# Nanobody mutations at the surface of a Devosia toxin

The starting design is a 114-residue nanobody set against a toxin from Devosia, whose sequence here may represent a single domain. Structures and outcomes alike are computed: each verdict comes from a predicted interface score, and none from an experiment.

Target sequence: MPPPRISPAAQQDIDEIYLYGVLTYGPKQADSYTNSLRGAVLLIAEHPFMGRERDEVRPPIRLWHHEAHHLFYDLIDGTVVVQRVLHHSADWTELF

Starting nanobody: QVQLVESGGGLVQAGGSLRLSCAASGSISNVHFTGWYRQAPGKQRELVAAIFSDGGTEYADSVKGRFTLSRDNAKNTVYLQMNSLKPEDTAVYYCNVVGYRSYWGQGTQVTVSS

The two are predicted to dock like this:
């Protein structure tokens, strides 16, 4: 099983989530949450089909809900690629 | 520790039916996904059918209209009803349950003779 990849946009999303967490809740809680996001990425890589496929966009993307955020990913040549990590309330269809 | 036990496999003539069962030995918290995979000799394991926590289902194109998932929560069991079986359905079928932890069964052989 190839390791998952994080797109540049998704990495920026994660960095912004971390900064928000530090400024709002402090670095300890921001670290804990970011670690849980990394855990979710690893679980997705192990079970790529567990996220529901969403065909509101083309090509379709898979969505996994983790706490306050949705992880958006696809499967490219057997590799999970996390494309975005957005707050679950975000209107995401215009971003793809 | 929760265990998954697949059953219901066997030898069947083409056009026949089988019902696979995946029984959990206890309750599994926060189940997000229950899936049936299959692996034929020399091929990669493929998703056959899945049921999600919201009750939604997905099926591989090769089995749509022939296979049906159902869930019996009282028995902690997921069923795969396989109708109109074809020789190309021959494989070992594996159950996977993903919650806070991931669980796999040992697999059950399905052999469809022509």
């Amino acid at each position: 099983m190839p390791p998952p990849r994080i797109s540049p946009a998704a990495q920026q999303d994660i960095d912004e989530i971390y900064l928000y967490g530090v400024l709002t809740y402090g670095p300890k809680q921001a670290d804990s949450y970011t670690n849980s996001l990394r855990g979710a990425v690893l679980l997705i890589a192990e079970h790529p089909f567990m996220g529901r496929e969403r065909d509101e966009v083309r090509p379709p993307i898979r969505l996994w809900h983790h706490e306050a955020h949705h992880l958006f990913y696809d499967l490219i040549d057997g590799t999970v690629v996390v494309q975005r990590v957005l707050h679950h309330s975000a209107d995401w269809t215009e971003l793809f | 520790q929760v265990q998954l036990v697949e059953s219901g496999g066997g030898l069947v003539q083409a056009g026949g039916s089988l019902r696979l069962s995946c029984a959990a030995s206890g309750s599994i918290s926060n189940v997000h996904f229950t899936g049936w995979y299959r692996q034929a000799p020399g091929k990669q394991r493929e998703l056959v059918a899945a049921i999600f926590s919201d009750g939604g289902t997905e099926y591989a194109d090769s089995v749509k209209g022939r296979f049906t998932l159902s869930r019996d929560n009282a028995k902690n069991t997921v069923y795969l009803q396989m109708n109109s079986l074809k020789p190309e359905d021959t494989a070992v079928y594996y159950c996977n349950v993903v919650g806070y932890r991931s669980y796999w069964g040992q697999g059950t052989q399905v052999t469809v003779s022509s």

Residues are numbered sequentially along each chain, without an antibody numbering scheme. The nanobody sits over a target loop bearing His47, Phe49 and Met50, and over the adjoining strands. In CDR1, His32 rests on target Trp64, and Phe33 on Phe49 and Met50. Framework residues Tyr37 and Leu47 also meet target Phe49. CDR2 forms salt bridges to target Arg52 and Arg62, while CDR3 gathers around target His47.

Each step mutates the template, meaning the best design so far, and is compared with it. All mutations are in the nanobody.

## 1. F33Y

Phe33 in CDR1 lies against target Phe49 and Met50, and this mutation adds a hydroxyl to its ring. The variant is inferior by the score and is set aside. It has no reliable pose, so any explanation is tentative, but a polar tip may be awkward beside these nonpolar side chains.

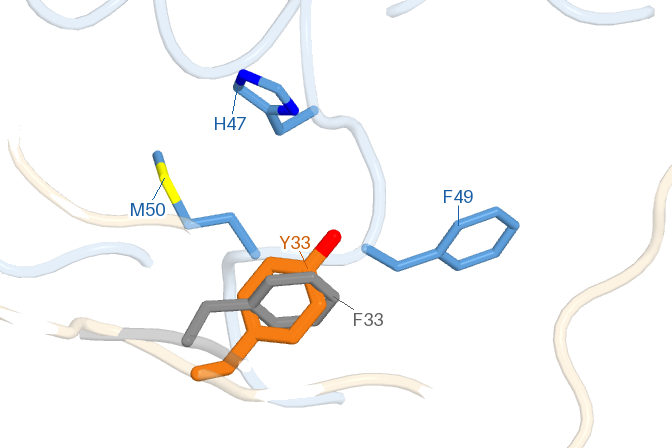
F33Y is shown near target His47, Phe49 and Met50, with the old side chain gray, the new one orange and target residues blue, as in all the close-ups. Here and below, any dashes link polar atoms that lie close in one sampled model; only those that persist from model to model count as bonds in the text.

## 2. H32Y/E58D

His32 in CDR1 contacts target Trp64. Glu58 in CDR2 forms a salt bridge with target Arg62 and a hydrogen bond to the backbone of Glu53. The score favors the template, and the variant cannot be placed with confidence. Aspartate may be too short to reach Arg62, or tyrosine too large beside Trp64; the pair does not separate these possibilities.

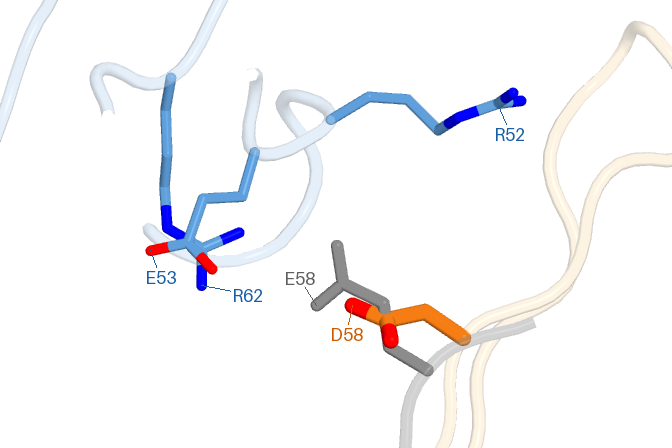
E58D is shown with target Arg52, Glu53 and Arg62.

## 3. F52M

Methionine replaces Phe52, the CDR2 ring lying on target Met50 and Arg52. The result is inferior, with an uncertain pose. A flexible chain probably substitutes poorly for a flat ring, which can stack against arginine.

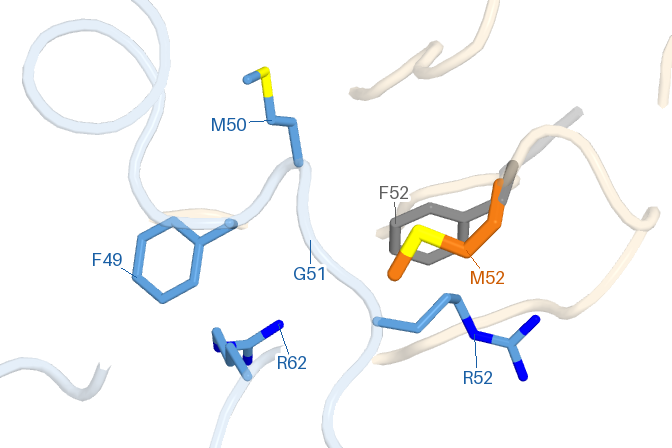
F52M, laid onto the template's pose, is shown with target Phe49, Met50, Gly51, Arg52 and Arg62.

## 4. N96Q

Asn96 in CDR3 hydrogen-bonds to target His47, and glutamine puts the same amide on a longer chain. By the score this variant is inferior, and no dependable pose emerges. The extra methylene may push the amide out of position.

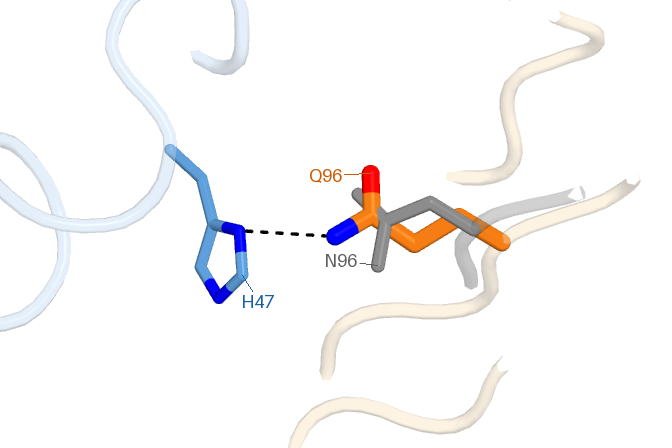
N96Q is shown beside target His47.

## 5. F33W

Tryptophan enlarges the ring with which nanobody Phe33 covers target Phe49 and Met50. The template again scores higher and is retained. Crowding by the indole is plausible, although the model is too uncertain to show it.

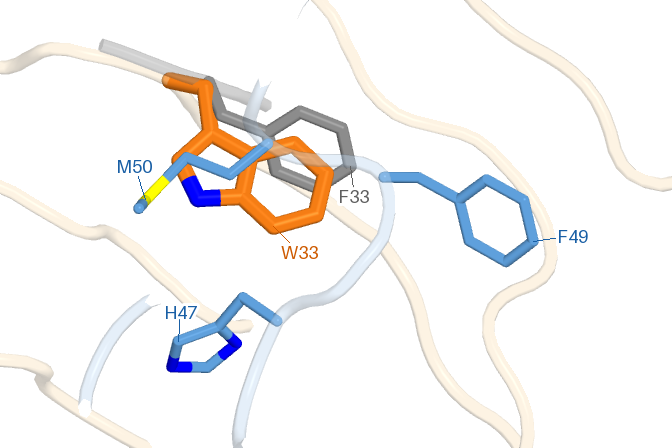
F33W is shown with target His47, Phe49 and Met50.

## 6. F52Y

Nanobody Phe52, in contact with target Met50 and Arg52, gains a hydroxyl. This variant is superior by the score and becomes the template. Tyr52 preserves both contacts and adds a hydrogen bond to the backbone of target Phe49, while nanobody Glu58 loses its bond to the Glu53 backbone. Tyrosine probably suits the site because it keeps the ring while satisfying an exposed main-chain group.

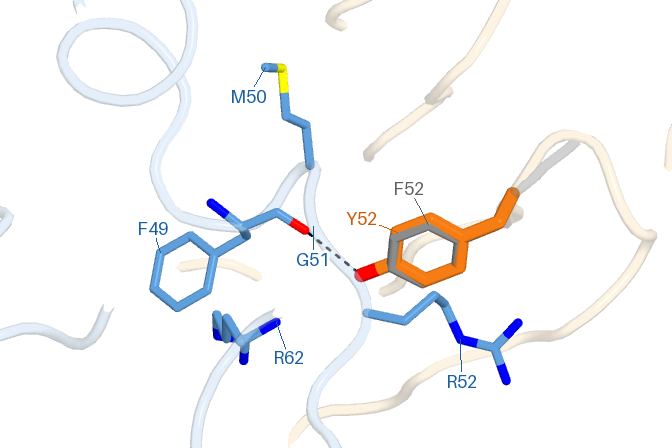
F52Y is shown with target Phe49, Met50, Gly51, Arg52 and Arg62.

## 7. F33Y

With Tyr52 in place, tyrosine is tried again for nanobody Phe33, which still touches target Phe49 and Met50. The variant proves far inferior and is dropped. Its placement is unreliable, and Tyr52 alone evidently does not make the added hydroxyl acceptable.

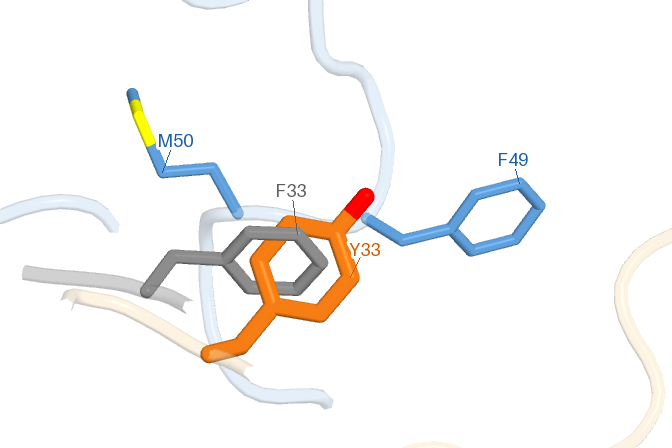
F33Y is shown beside target Phe49 and Met50.

## 8. F33Y/G56H/V98I

Phe33 rests on target Phe49 and Met50, Gly56 in CDR2 only grazes target Arg52, and Val98 in CDR3 contacts target His47. The triple mutant is superior, and all three mutations carry forward.

Tyr33 keeps the old contacts, His56 lies against Arg52 and hydrogen-bonds to it, and Ile98 extends beyond His47 to Met50 and Trp64. Nanobody Tyr37 leaves target Phe49. Since F33Y alone lowers the score, the gain probably depends on one or both of its companions, whose larger side chains cover more of the target.

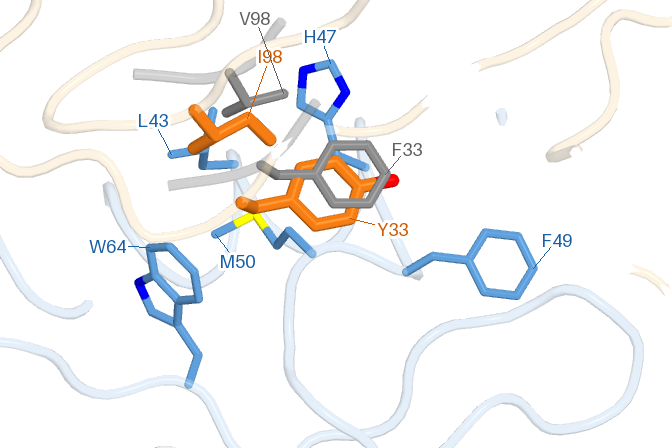
V98I and F33Y are shown with target Leu43, His47, Phe49, Met50 and Trp64.

## 9. Y52E/Y100R

Nanobody Tyr52 now lies along target Gly51 and Arg52, hydrogen-bonding to Arg62 and the Phe49 backbone. Tyr100 in CDR3 just brushes Leu43 in a target helix. Replacing both rings with charged side chains gives a far inferior score and no trustworthy pose. Glutamate might complement the arginines, but it lacks the aromatic face. That loss is a likely cause, though Y100R may contribute.

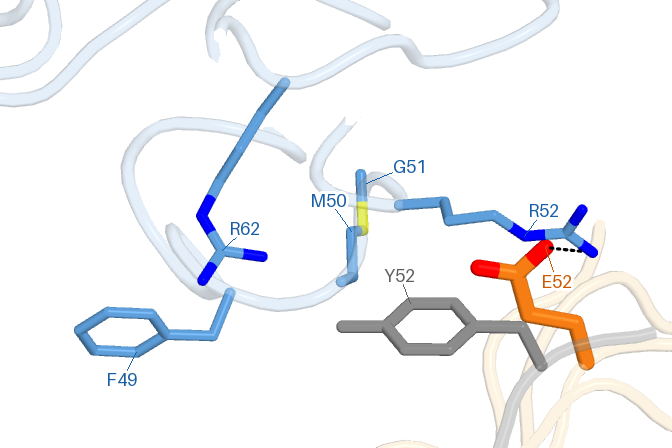
Y52E is shown with target Phe49, Met50, Gly51, Arg52 and Arg62.

## 10. Y52N/S53D/H56D

These mutations all fall in CDR2. Tyr52 and His56 both lie against target Arg52 and supply hydrogen bonds, whereas Ser53 has no lasting contact. The variant is far inferior by the score, and its pose is unresolved. Added negative charge apparently cannot make up for removing the two rings, although the individual effects are unknown.

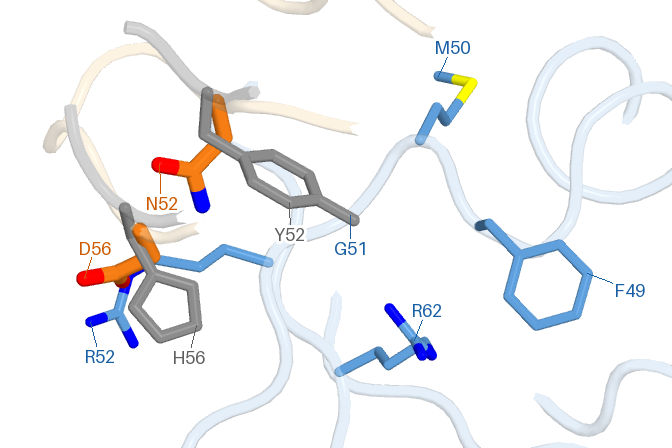
Y52N and H56D, laid onto the template's pose, are shown with target Phe49, Met50, Gly51, Arg52 and Arg62.

## 11. Y52F

This reversion removes only the hydroxyl of nanobody Tyr52, the residue bonded to target Arg62 and the Phe49 backbone. The outcome is far inferior, with no convincing placement, so tyrosine stays. Together with step 6, this isolates the hydroxyl as important, most likely through its hydrogen bonds.

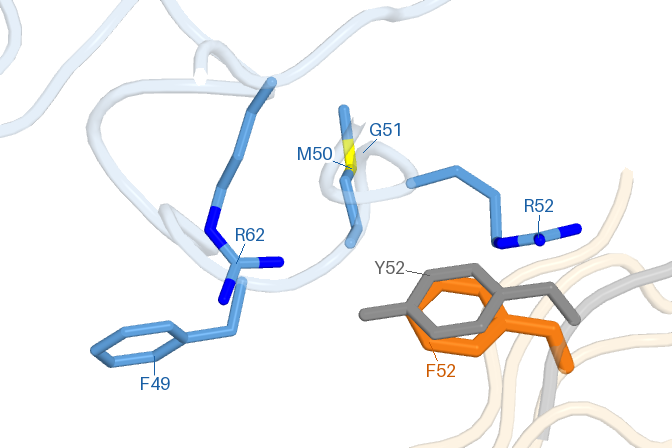
Y52F is shown with target Phe49, Met50, Gly51, Arg52 and Arg62.

## 12. I28T

Ile28 in CDR1, which makes no stable contact with the target, becomes the smaller, polar threonine. The score rates this variant superior, making it the template. Thr28 also stays clear of the target, but nanobody Tyr33 now reaches Trp64, and Tyr100 rests on target Glu67 and hydrogen-bonds to it. The effect appears indirect, perhaps through loop conformation; no contact at position 28 explains it.

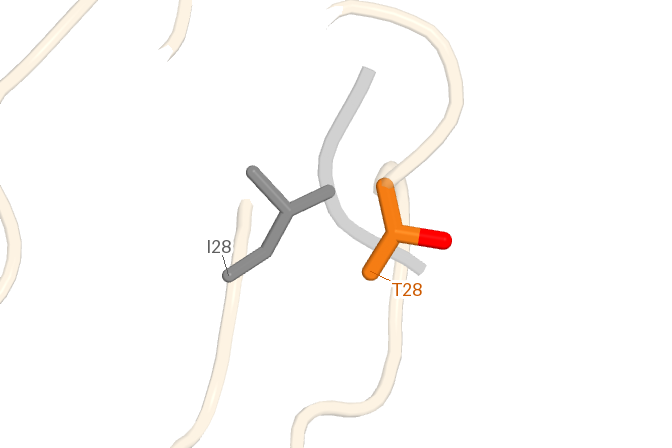
I28T is shown with the old binder laid onto the new pose, and no target residue is near enough to be drawn.

## 13. S53D/D54E

In CDR2, Ser53 has no persistent partner, and Asp54 forms a salt bridge with target Arg52. The more acidic variant is superior by the score, and both mutations are kept. Glu54 maintains the bridge, while Asp53 only skims Arg52. Elsewhere, nanobody His32 gains a hydrogen bond to the backbone of target His65, and Tyr100 meets target His66. Extra charge near the arginine or glutamate's longer reach may help, but neither is tested alone.

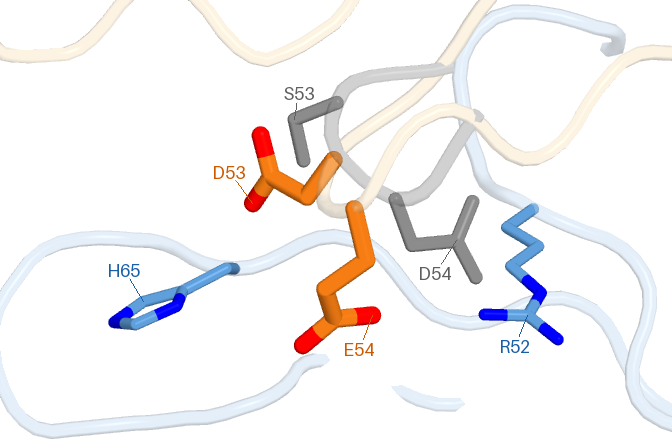
D54E and S53D are shown with target Arg52 and His65.

## 14. Y100H/R101K/S102G

In CDR3, Tyr100 covers target His66 and Glu67, hydrogen-bonding to the latter. Arg101 lightly touches target Leu43, and Ser102 contacts and hydrogen-bonds to target His47. This variant is far inferior and is discarded.

All three new residues merely graze Leu43, with Gly102 also brushing His47. Nanobody His32 loses target His65, and Tyr33 loses Trp64. Giving up polar anchors at positions 100 and 102 together probably loosens this side of the interface.

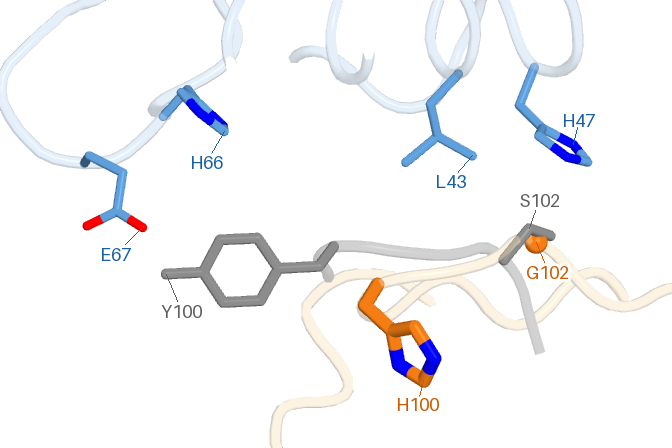
Y100H and S102G are shown with target Leu43, His47, His66 and Glu67.

## 15. Y33S

Nanobody Tyr33 spans target Phe49, Met50 and Trp64; serine retains a hydroxyl without the ring. By the score the variant is far inferior, and its position is uncertain. So small a residue presumably leaves this hydrophobic patch uncovered.

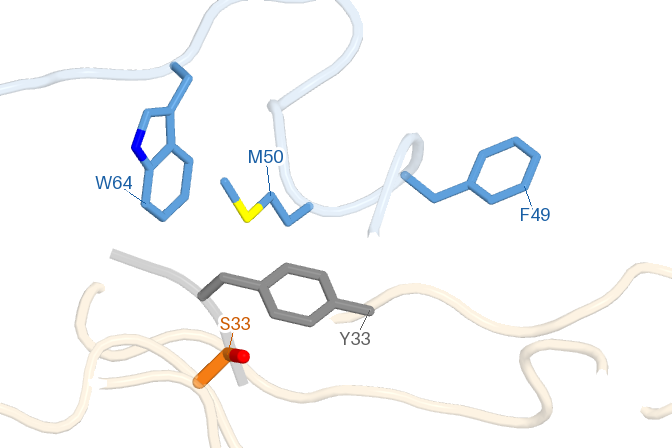
Y33S is shown with target Phe49, Met50 and Trp64.

## 16. D53N/I98A/R101S

Nanobody Asp53 and Arg101 only skim target Arg52 and Leu43, respectively, whereas Ile98 lies against target Leu43, His47, Met50 and Trp64. The combination is far inferior, leaving the template unchanged.

Ala98 keeps only His47 and Met50, and neither Asn53 nor Ser101 holds a contact. The pose shifts: nanobody Tyr37 meets target Pro48 and Phe49 and bonds to the Phe49 backbone, while His32 loses His65 and Tyr33 loses Trp64. The lost bulk at position 98 is the likeliest cause, though it is not isolated.

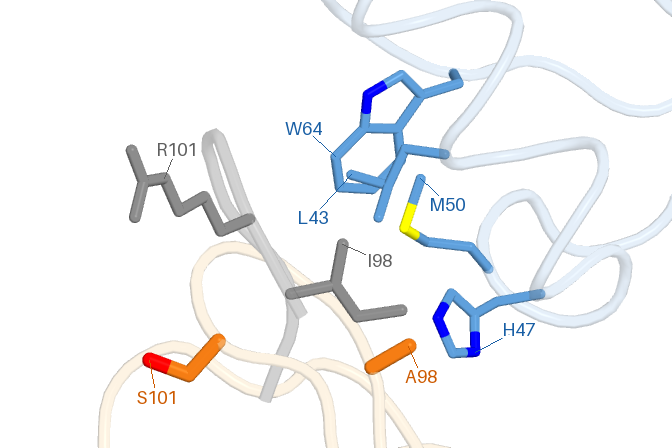
I98A and R101S are shown with target Leu43, His47, Met50 and Trp64.

## The final design and what the target favors

The best design is that of step 13, carrying I28T/F33Y/F52Y/S53D/D54E/G56H/V98I. It is far superior to the start by the score, and its interface is predicted with confidence.

Final nanobody: QVQLVESGGGLVQAGGSLRLSCAASGSTSNVHYTGWYRQAPGKQRELVAAIYDEGHTEYADSVKGRFTLSRDNAKNTVYLQMNSLKPEDTAVYYCNVIGYRSYWGQGTQVTVSS

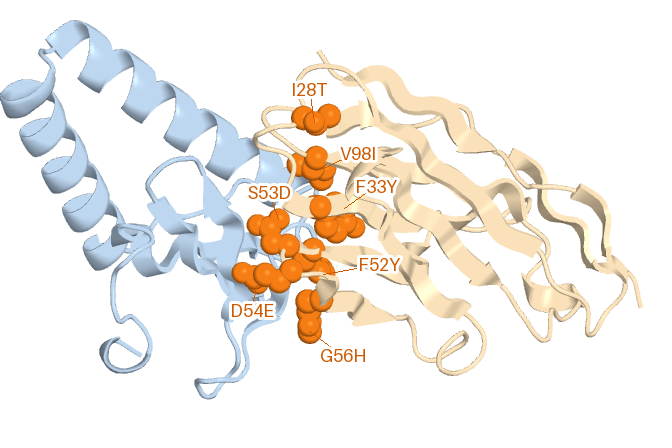
The final complex is shown with the target pale blue, the binder pale orange and side chains differing from the start as orange spheres.

The predictions most clearly favor tyrosine at nanobody position 52, with its ring against target Met50, Gly51 and Arg52 and hydrogen bonds to Arg62 and the Phe49 backbone. They also favor covering target Phe49, Met50 and Trp64 with a six-membered aromatic ring at position 33, flanked by a bulky aliphatic residue at 98. Tyrosine at 33 succeeds only when introduced with His56 and Ile98.

Around this core, the preferred models place the nanobody's Glu54 and His56 at target Arg52, and Glu58 at Arg62, despite its proximity to the like-charged target Glu53. The rim is held by nanobody His32 at Trp64 and His65, Tyr100 at His66 and Glu67, and Ser102 at target His47. Asparagine is preferred to glutamine at 96, and threonine to isoleucine at 28, away from the interface.

The predictions disfavor removing the ring or hydroxyl at 52, placing serine or tryptophan at 33, and combinations that trade CDR2 rings for small polar or charged residues or trim the contacting side chains of CDR3.